Interviewer: The target is rat COP9 subunit 4, possibly just one domain of it, with this sequence: MAAAVRQDLAQLMNSSGSHKDLAGKYRQILEKAIQLSGTEQLEALKAFVEAMVNENVSLVISRQLLTDFCTHLPNLPDSTAKEVYHFTLEKVQPRVISFEEQVASIRQRLASIYEKEEDWRNAAQVLVGIPLETGQKYSKHCT

The starting binder is a nanobody: EVQLVESGGGVVQPGGSLRLSCVASRIDVSLWVGAWYRQTPGNQRDWLATIYPDDNKVYADSVKGRFTVSRDNAKNTVYLQMNSLRPEDTALYYCRDYINNYWGQGTLVTVSS

The two are predicted to dock like this:
């Protein structure tokens, strides 16, 4: 249930431990969220993203778990993946410099979904958001 | 092309053990986020376990304590050790590469008297 995922995240965010131990516990919660379906899956994944960008979670953990998050997204229906990716891009925006690699990966994967749908306008738009300085490493802009 | 080949399935009595193997080609399992699933006829595939490159492992509640996932990088192989097997564990078992979303062909496990 999405509510159980939110409760687990809240409890873990108040926990202490090594980064490795905490990352393992977050991975367990991430897998629970991925194995849900429909609206419950979407709600649980959004809650997970909100937890990862919360200032109470160390940046080392947040980067690792957002990377793990992106590796799990092929397990989702494309419509759910698009909504979750857009939500993630919105939530990381205040700290986008801290997540440059994850943001670039998310934008590329989101663009691939739009390309599969032959939605070339949205495919191009999601890639444009890559910051210029970092985007020289990750950019696929058509010019 | 990534290719995943499961083996080690067979017929075993309740309470017995089996070790399944998933041999990967064209992908280095040391970098892998790999998973085991199982499927009974007419049902969706059920997730069992995931192993990460840093050797962190997560399990479904239904198998925690009985099943163990592991990796042997020298053999480019991921294993599922299944202990205390029950008739309900009878299924086709698959390994999965989460990064590239590839599935193996499956190996059949039958738990019966």
């Amino acid at each position: 249930m999405a509510a159980a995922v939110r409760q687990d995240l809240a409890q873990l965010m108040n926990s202490s431990g090594s980064h490795k131990d905490l990352a393992g516990k977050y991975r367990q919660i991430l897998e629970k969220a991925i194995q849900l379906s429909g609206t419950e899956q979407l709600e649980a994944l959004k809650a997970f993203v909100e937890a990862m960008v919360n200032e109470n979670v160390s940046l080392v953990i947040s980067r690792q778990l957002l990377t793990d998050f992106c590796t799990h997204l092929p397990n989702l229906p494309d419509s759910t993946a698009k909504e979750v990716y857009h939500f993630t891009l919105e939530k990381v925006q205040p700290r986008v410099i801290s997540f440059e690699e994850q943001v670039a990966s998310i934008r590329q994967r989101l663009a691939s979904i739009y390309e599969k749908e032959e939605d070339w306008r949205n495919a191009a738009q999601v890639l444009v958001g890559i910051p210029l300085e970092t985007g020289q490493k990750y950019s696929k802009h058509c010019t | 092309e990534v290719q995943l080949v499961e083996s080690g399935g067979g017929v075993v009595q309740p309470g017995g053990s089996l070790r399944l193997s998933c041999v990967a080609s064209r992908i280095d399992v040391s970098l892998w986020v790999g998973a085991w699933y199982r499927q009974t006829p007419g049902n969706q595939r059920d997730w069992l376990a995931t192993i990460y490159p840093d050797d962190n492992k997560v399990y479904a509640d239904s198998v925690k304590g009985r099943f163990t996932v592991s990796r042997d990088n020298a053999k480019n192989t991921v294993y599922l050790q299944m202990n205390s097997l029950r008739p309900e564990d009878t299924a086709l078992y698959y390994c999965r590469d989460y990064i590239n979303n590839y599935w193996g062909q499956g190996t059949l496990v039958t738990v019966s008297s």

Numbering each chain sequentially, how does the nanobody sit?

Designer: It lies across the target's helices. Binder W47, T50 and Y98 all hydrogen-bond to target E31. In CDR2, Y52, D54, N56 and V58 gather around target R27, while CDR3 reaches target H72, P74 and N75. Nothing here is measured in a lab: the structures are computed, and each effect is judged from the predicted interface.

Interviewer: The first round makes the substitution Y52Q in the binder. What happens?

Designer: It is predicted to bind far worse than the starting design, our baseline. Y52 rests against target R27 and D68 and hydrogen-bonds to H72. Glutamine can form hydrogen bonds but lacks the broad ring, which may be why the variant has no reliable placement.

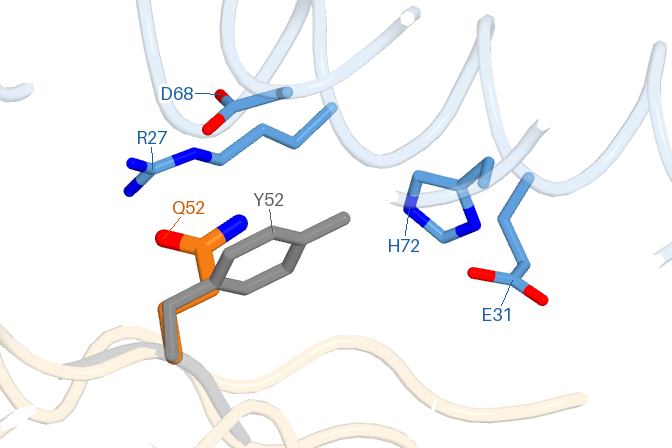
Y52Q overlaid on the baseline pose, with the old side chain gray, the new one orange, and target R27, E31, D68 and H72 blue. Throughout, dashed lines are the polar contacts of just the one model drawn; only those that persist from model to model count as bonds in the text.

Interviewer: And Y52N?

Designer: Another large predicted loss, with the binding position uncertain. Asparagine is shorter still, and probably cannot span the space between target R27 and H72 as tyrosine does.

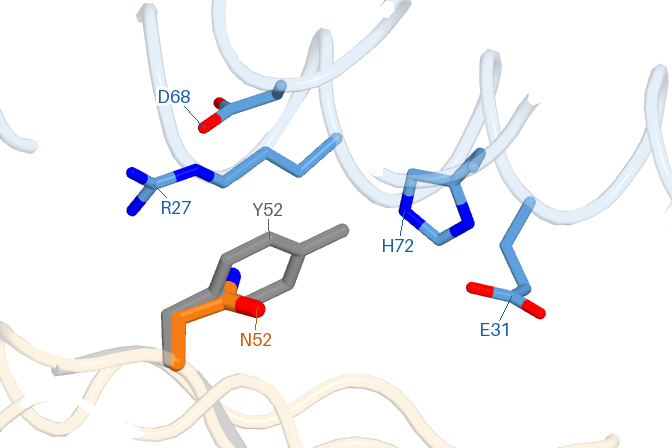
Y52N overlaid on the baseline pose near target R27, E31, D68 and H72.

Interviewer: What about Y98R, in CDR3?

Designer: Predicted binding is weaker. Y98 hydrogen-bonds to target E31 and lies against H72 and N75. Arginine makes a salt bridge with E31 and both touches and hydrogen-bonds to H72, but loses N75. Pairing charges apparently does not make up for the ring's fit.

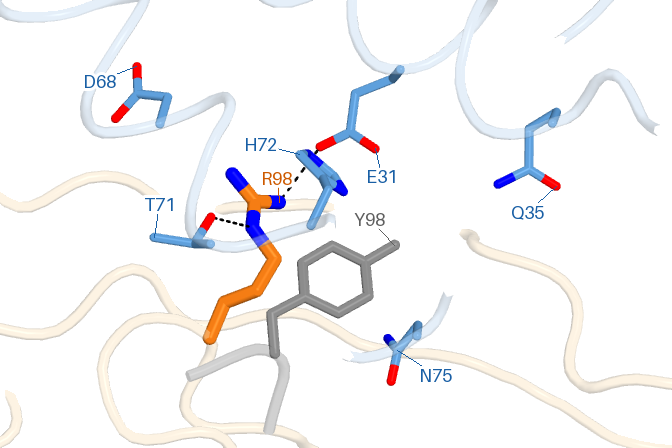
Y98R with target E31, H72 and N75.

Interviewer: The next round combines Y59V, R96S, Y98D and N101D.

Designer: Predicted binding is about the same, so the baseline stays. The nanobody sits differently, though. Position 59 loses its backbone hydrogen bond to target Q28 and just brushes S16, while position 96 lets go of N75. Binder D98 grazes target S18, H19 and K20, and D101 trades contact with P74 for a salt bridge to K20. This says little about what the original pose tolerates.

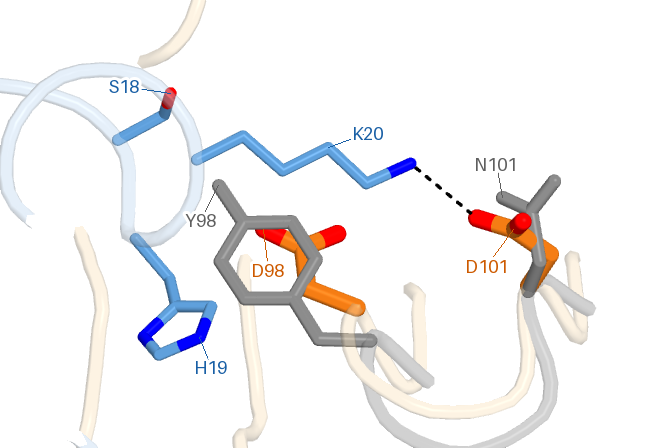
Y98D and N101D near target S18, H19 and K20, with the old binder overlaid on the new pose.

Interviewer: How do Y52F, Y59F, Y98R and N101H fare together?

Designer: The modelled interface deteriorates sharply, leaving no trustworthy pose. Phenylalanine keeps the ring at 52 but cannot hydrogen-bond to target H72, and Y98R is already unfavorable alone. The other two alter residues touching target Q28 and P74, so the blame cannot be assigned.

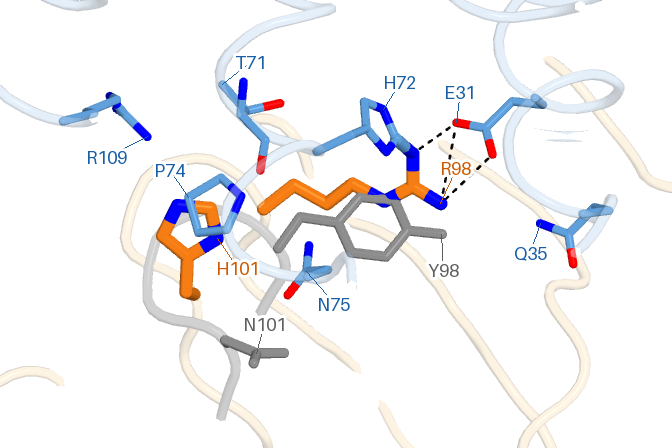
Y98R and N101H with target E31, H72, P74 and N75.

Interviewer: And T50D, Y52F and Y98W?

Designer: That is a much poorer predicted binder, with no dependable placement. Binder T50 and Y98 both hydrogen-bond to target E31. Aspartate could repel that acid, tryptophan could crowd it, and position 52 again loses its hydroxyl. Any of these might contribute.

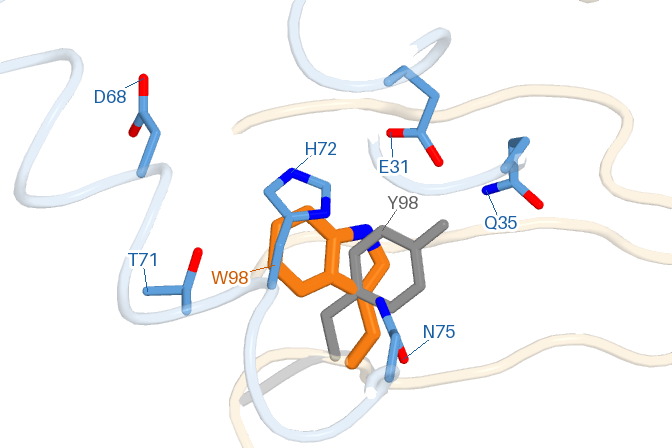
Y98W overlaid on the baseline pose near target E31, H72 and N75.

Interviewer: What does R96M do alone?

Designer: It brings a large predicted loss. R96 touches and hydrogen-bonds to target N75, whereas methionine offers similar length without the charged, hydrogen-bonding tip. That could matter in this pose, but the variant's placement is too uncertain to show why.

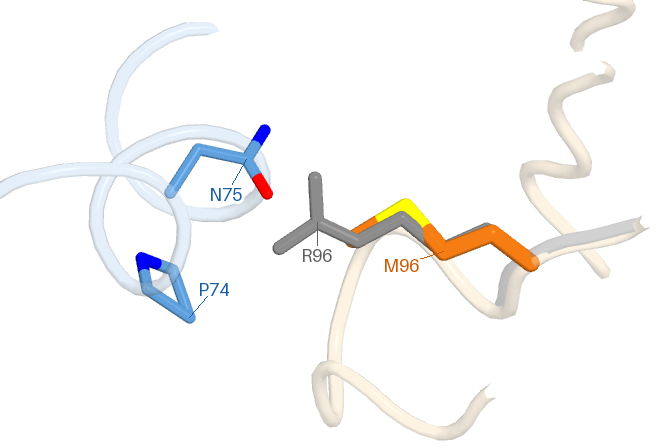
R96M overlaid on the baseline pose beside target P74 and N75.

Interviewer: Next come Y52H, R96L and N101G.

Designer: Predicted binding is far weaker, and no clear pose emerges. Histidine offers target R27 and D68 a smaller ring, leucine cannot hydrogen-bond to N75 with its side chain, and glycine has no side chain to set against P74. Their effects cannot be separated.

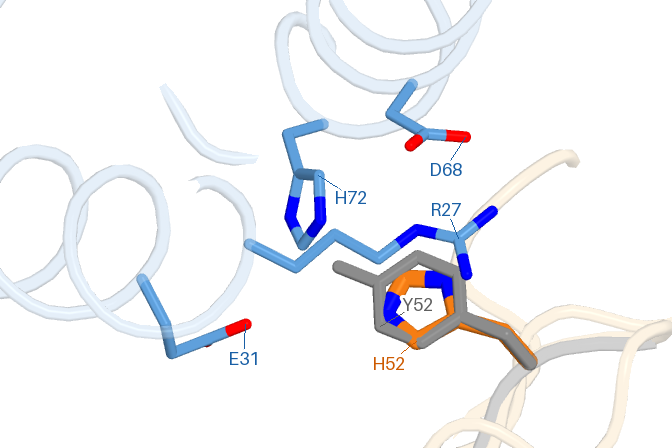
Y52H overlaid on the baseline pose near target R27, D68 and H72.

Interviewer: What about D54W, Y59R and Y98N?

Designer: The combination is predicted to bind much worse, with its position unresolved. Tryptophan removes the charge that pairs binder D54 with target R27. Arginine adds a charge near Q28, and asparagine removes the ring against H72 and N75. The lost salt bridge is only one suspect.

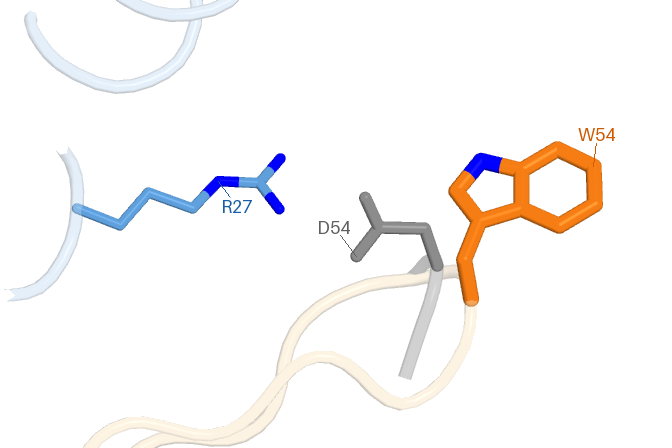
D54W overlaid on the baseline pose beside target R27.

Interviewer: And Y52D by itself?

Designer: The modelled interface deteriorates severely, with no reliable pose. Aspartate might attract target R27, but the acidic D68 is also close. Like the two amides, it gives up tyrosine's ring and reach, which seems the common problem.

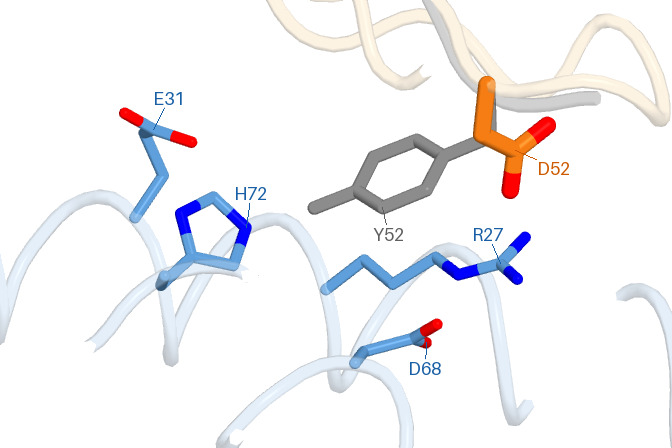
Y52D overlaid on the baseline pose near target R27, E31, D68 and H72.

Interviewer: How about Y52N with V58Y and Y98H?

Designer: It is a far poorer predicted binder, again without a settled placement. V58Y adds bulk against target R27 and Q28, and Y98H shrinks the ring by E31 and H72. Since Y52N alone causes a large loss, we learn little about either.

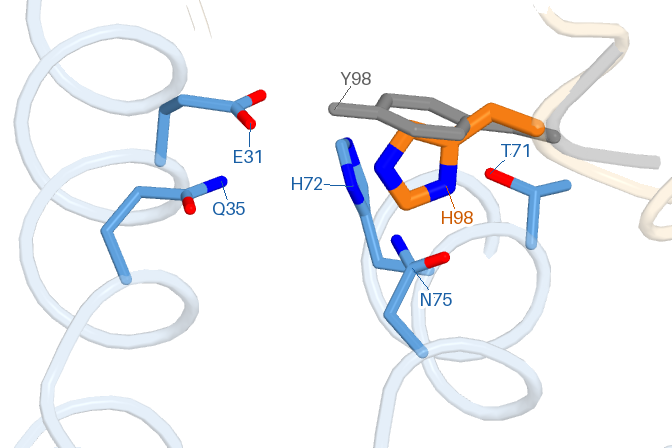
Y98H overlaid on the baseline pose near target E31, H72 and N75.

Interviewer: The next round has W32M, N56Q and Y59F.

Designer: The modelled interface improves, and this becomes the baseline. Binder Q56 keeps the hydrogen bond to target R27 and, being longer than asparagine, also bonds to the backbone of K20 and G24 and rests against G24. F59 keeps the bond to Q28, which uses its backbone, and position 32 has no persistent contact before or after. Elsewhere, binder Y37 gains a hydrogen bond to target Q35, and Y98 settles against E31. N56Q is a plausible contributor, but it is not tested alone.

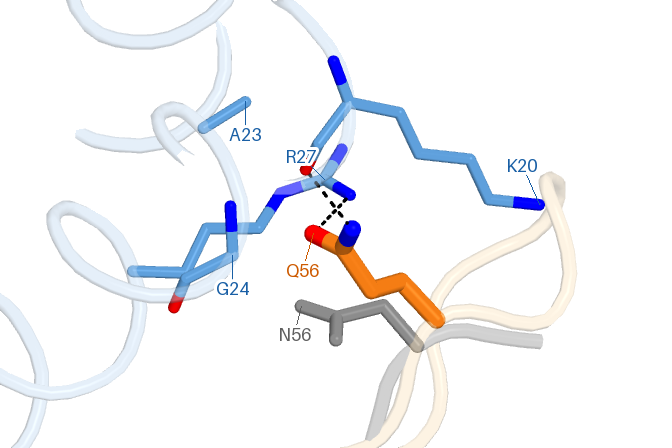
N56Q with target K20, A23, G24 and R27.

Interviewer: On that baseline, what does T50K do?

Designer: Predicted binding is much weaker, and the pose becomes uncertain. Lysine might seem a natural partner for target E31, but threonine already hydrogen-bonds to it. With binder W47 and Y98 close by, a long charged chain probably does not fit.

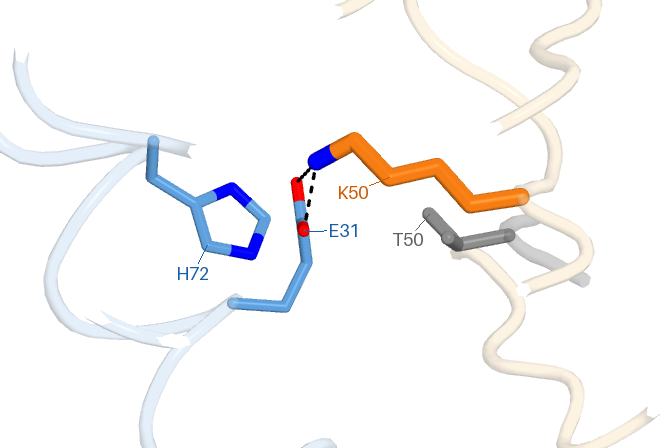
T50K with target E31 and H72.

Interviewer: And I99T?

Designer: That is a predicted gain, and it is carried forward. The side chain becomes smaller and more polar, yet both versions only graze target T71. The contacts do not explain the improvement.

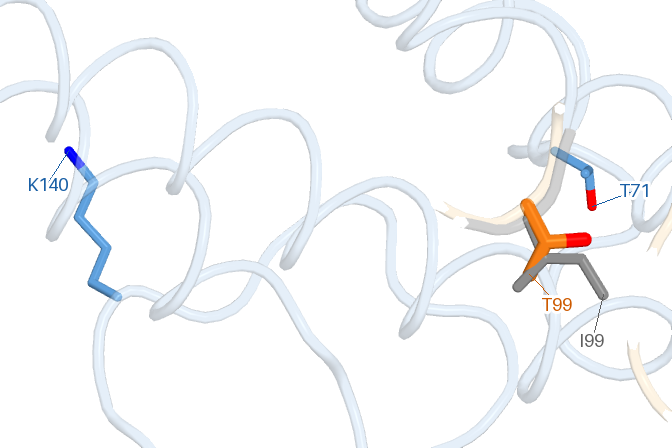
I99T with target T71 and K140.

Interviewer: What happens with T50W, Y52E, F59L and R96N?

Designer: They give a large predicted loss and no dependable pose. Tryptophan puts bulk where threonine bonds to target E31, and glutamate replaces the ring beside R27 and D68. The residues by Q28 and N75 shrink too, so no single cause stands out.

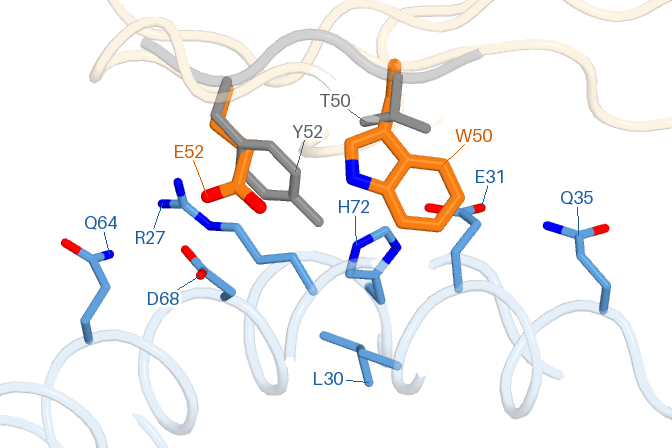
Y52E and T50W overlaid on the baseline pose near target R27, E31, D68 and H72.

Interviewer: And S30R, V33Y, K57Q and F59Y?

Designer: This is a better predicted binder, and all four substitutions are kept. Binder V33 touches target T71. Tyrosine keeps that contact and extends to D68, resting against it and forming a hydrogen bond. Positions 30 and 57 have no lasting contact either way, and the restored Y59 keeps its backbone bond to Q28.

The framework contacts shift too. Binder R45 and W47 gain backbone hydrogen bonds to target Q35, and W47 now leans on Q28 instead of Q35. Binder Y37 loses its bond to Q35, and R96 its bond to N75. V33Y is the most visible explanation, though it is not isolated.

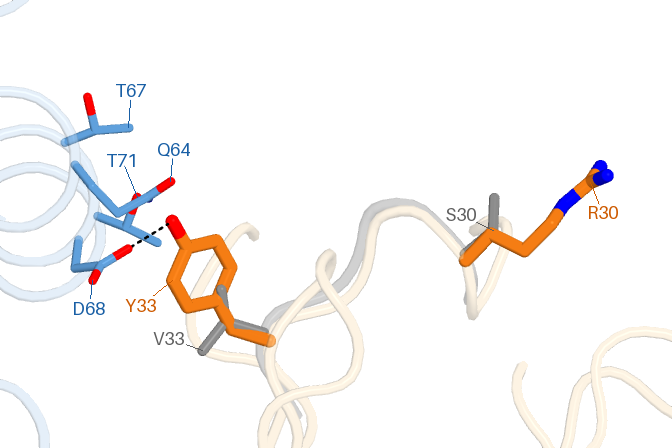
V33Y and S30R with target Q64, T67, D68 and T71.

Interviewer: Which design is best overall?

Designer: That one, carrying S30R, W32M, V33Y, N56Q, K57Q and I99T. It is predicted to bind far better than the start, with a confidently modelled interface.

Its sequence is: EVQLVESGGGVVQPGGSLRLSCVASRIDVRLMYGAWYRQTPGNQRDWLATIYPDDQQVYADSVKGRFTVSRDNAKNTVYLQMNSLRPEDTALYYCRDYTNNYWGQGTLVTVSS

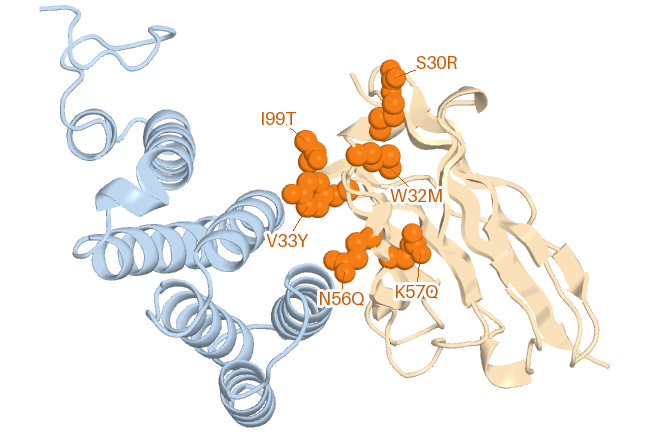
The final complex, with the target pale blue, the binder pale orange, and side chains that differ from the start as orange spheres.

Interviewer: So what does this target want from a binder?

Designer: The predictions favor tyrosine rings and well-fitted hydrogen-bonding groups around target R27, E31 and D68. In the best design, binder Y52 lies against R27 and D68 and now bonds to E31, as do the small T50 and aromatic Y98. Y33 adds another ring at D68 and T71, with less direct evidence.

Target R27 is also met by acidic D54, the long amide of Q56 and compact V58. Binder W47 rests against target Q28 and E31, while D61 bonds to Q28 and pairs with K32. Position 59 binds through its backbone and appears to accept tyrosine or phenylalanine. Threonine is favored over isoleucine at 99, and arginine over methionine at 96, although R96 ends without its bond to N75.

The predictions argue against replacing Y52 with a nonaromatic polar residue, and against lysine at 50 or arginine at 98. Around target E31, fit appears to matter more than simply supplying the opposite charge.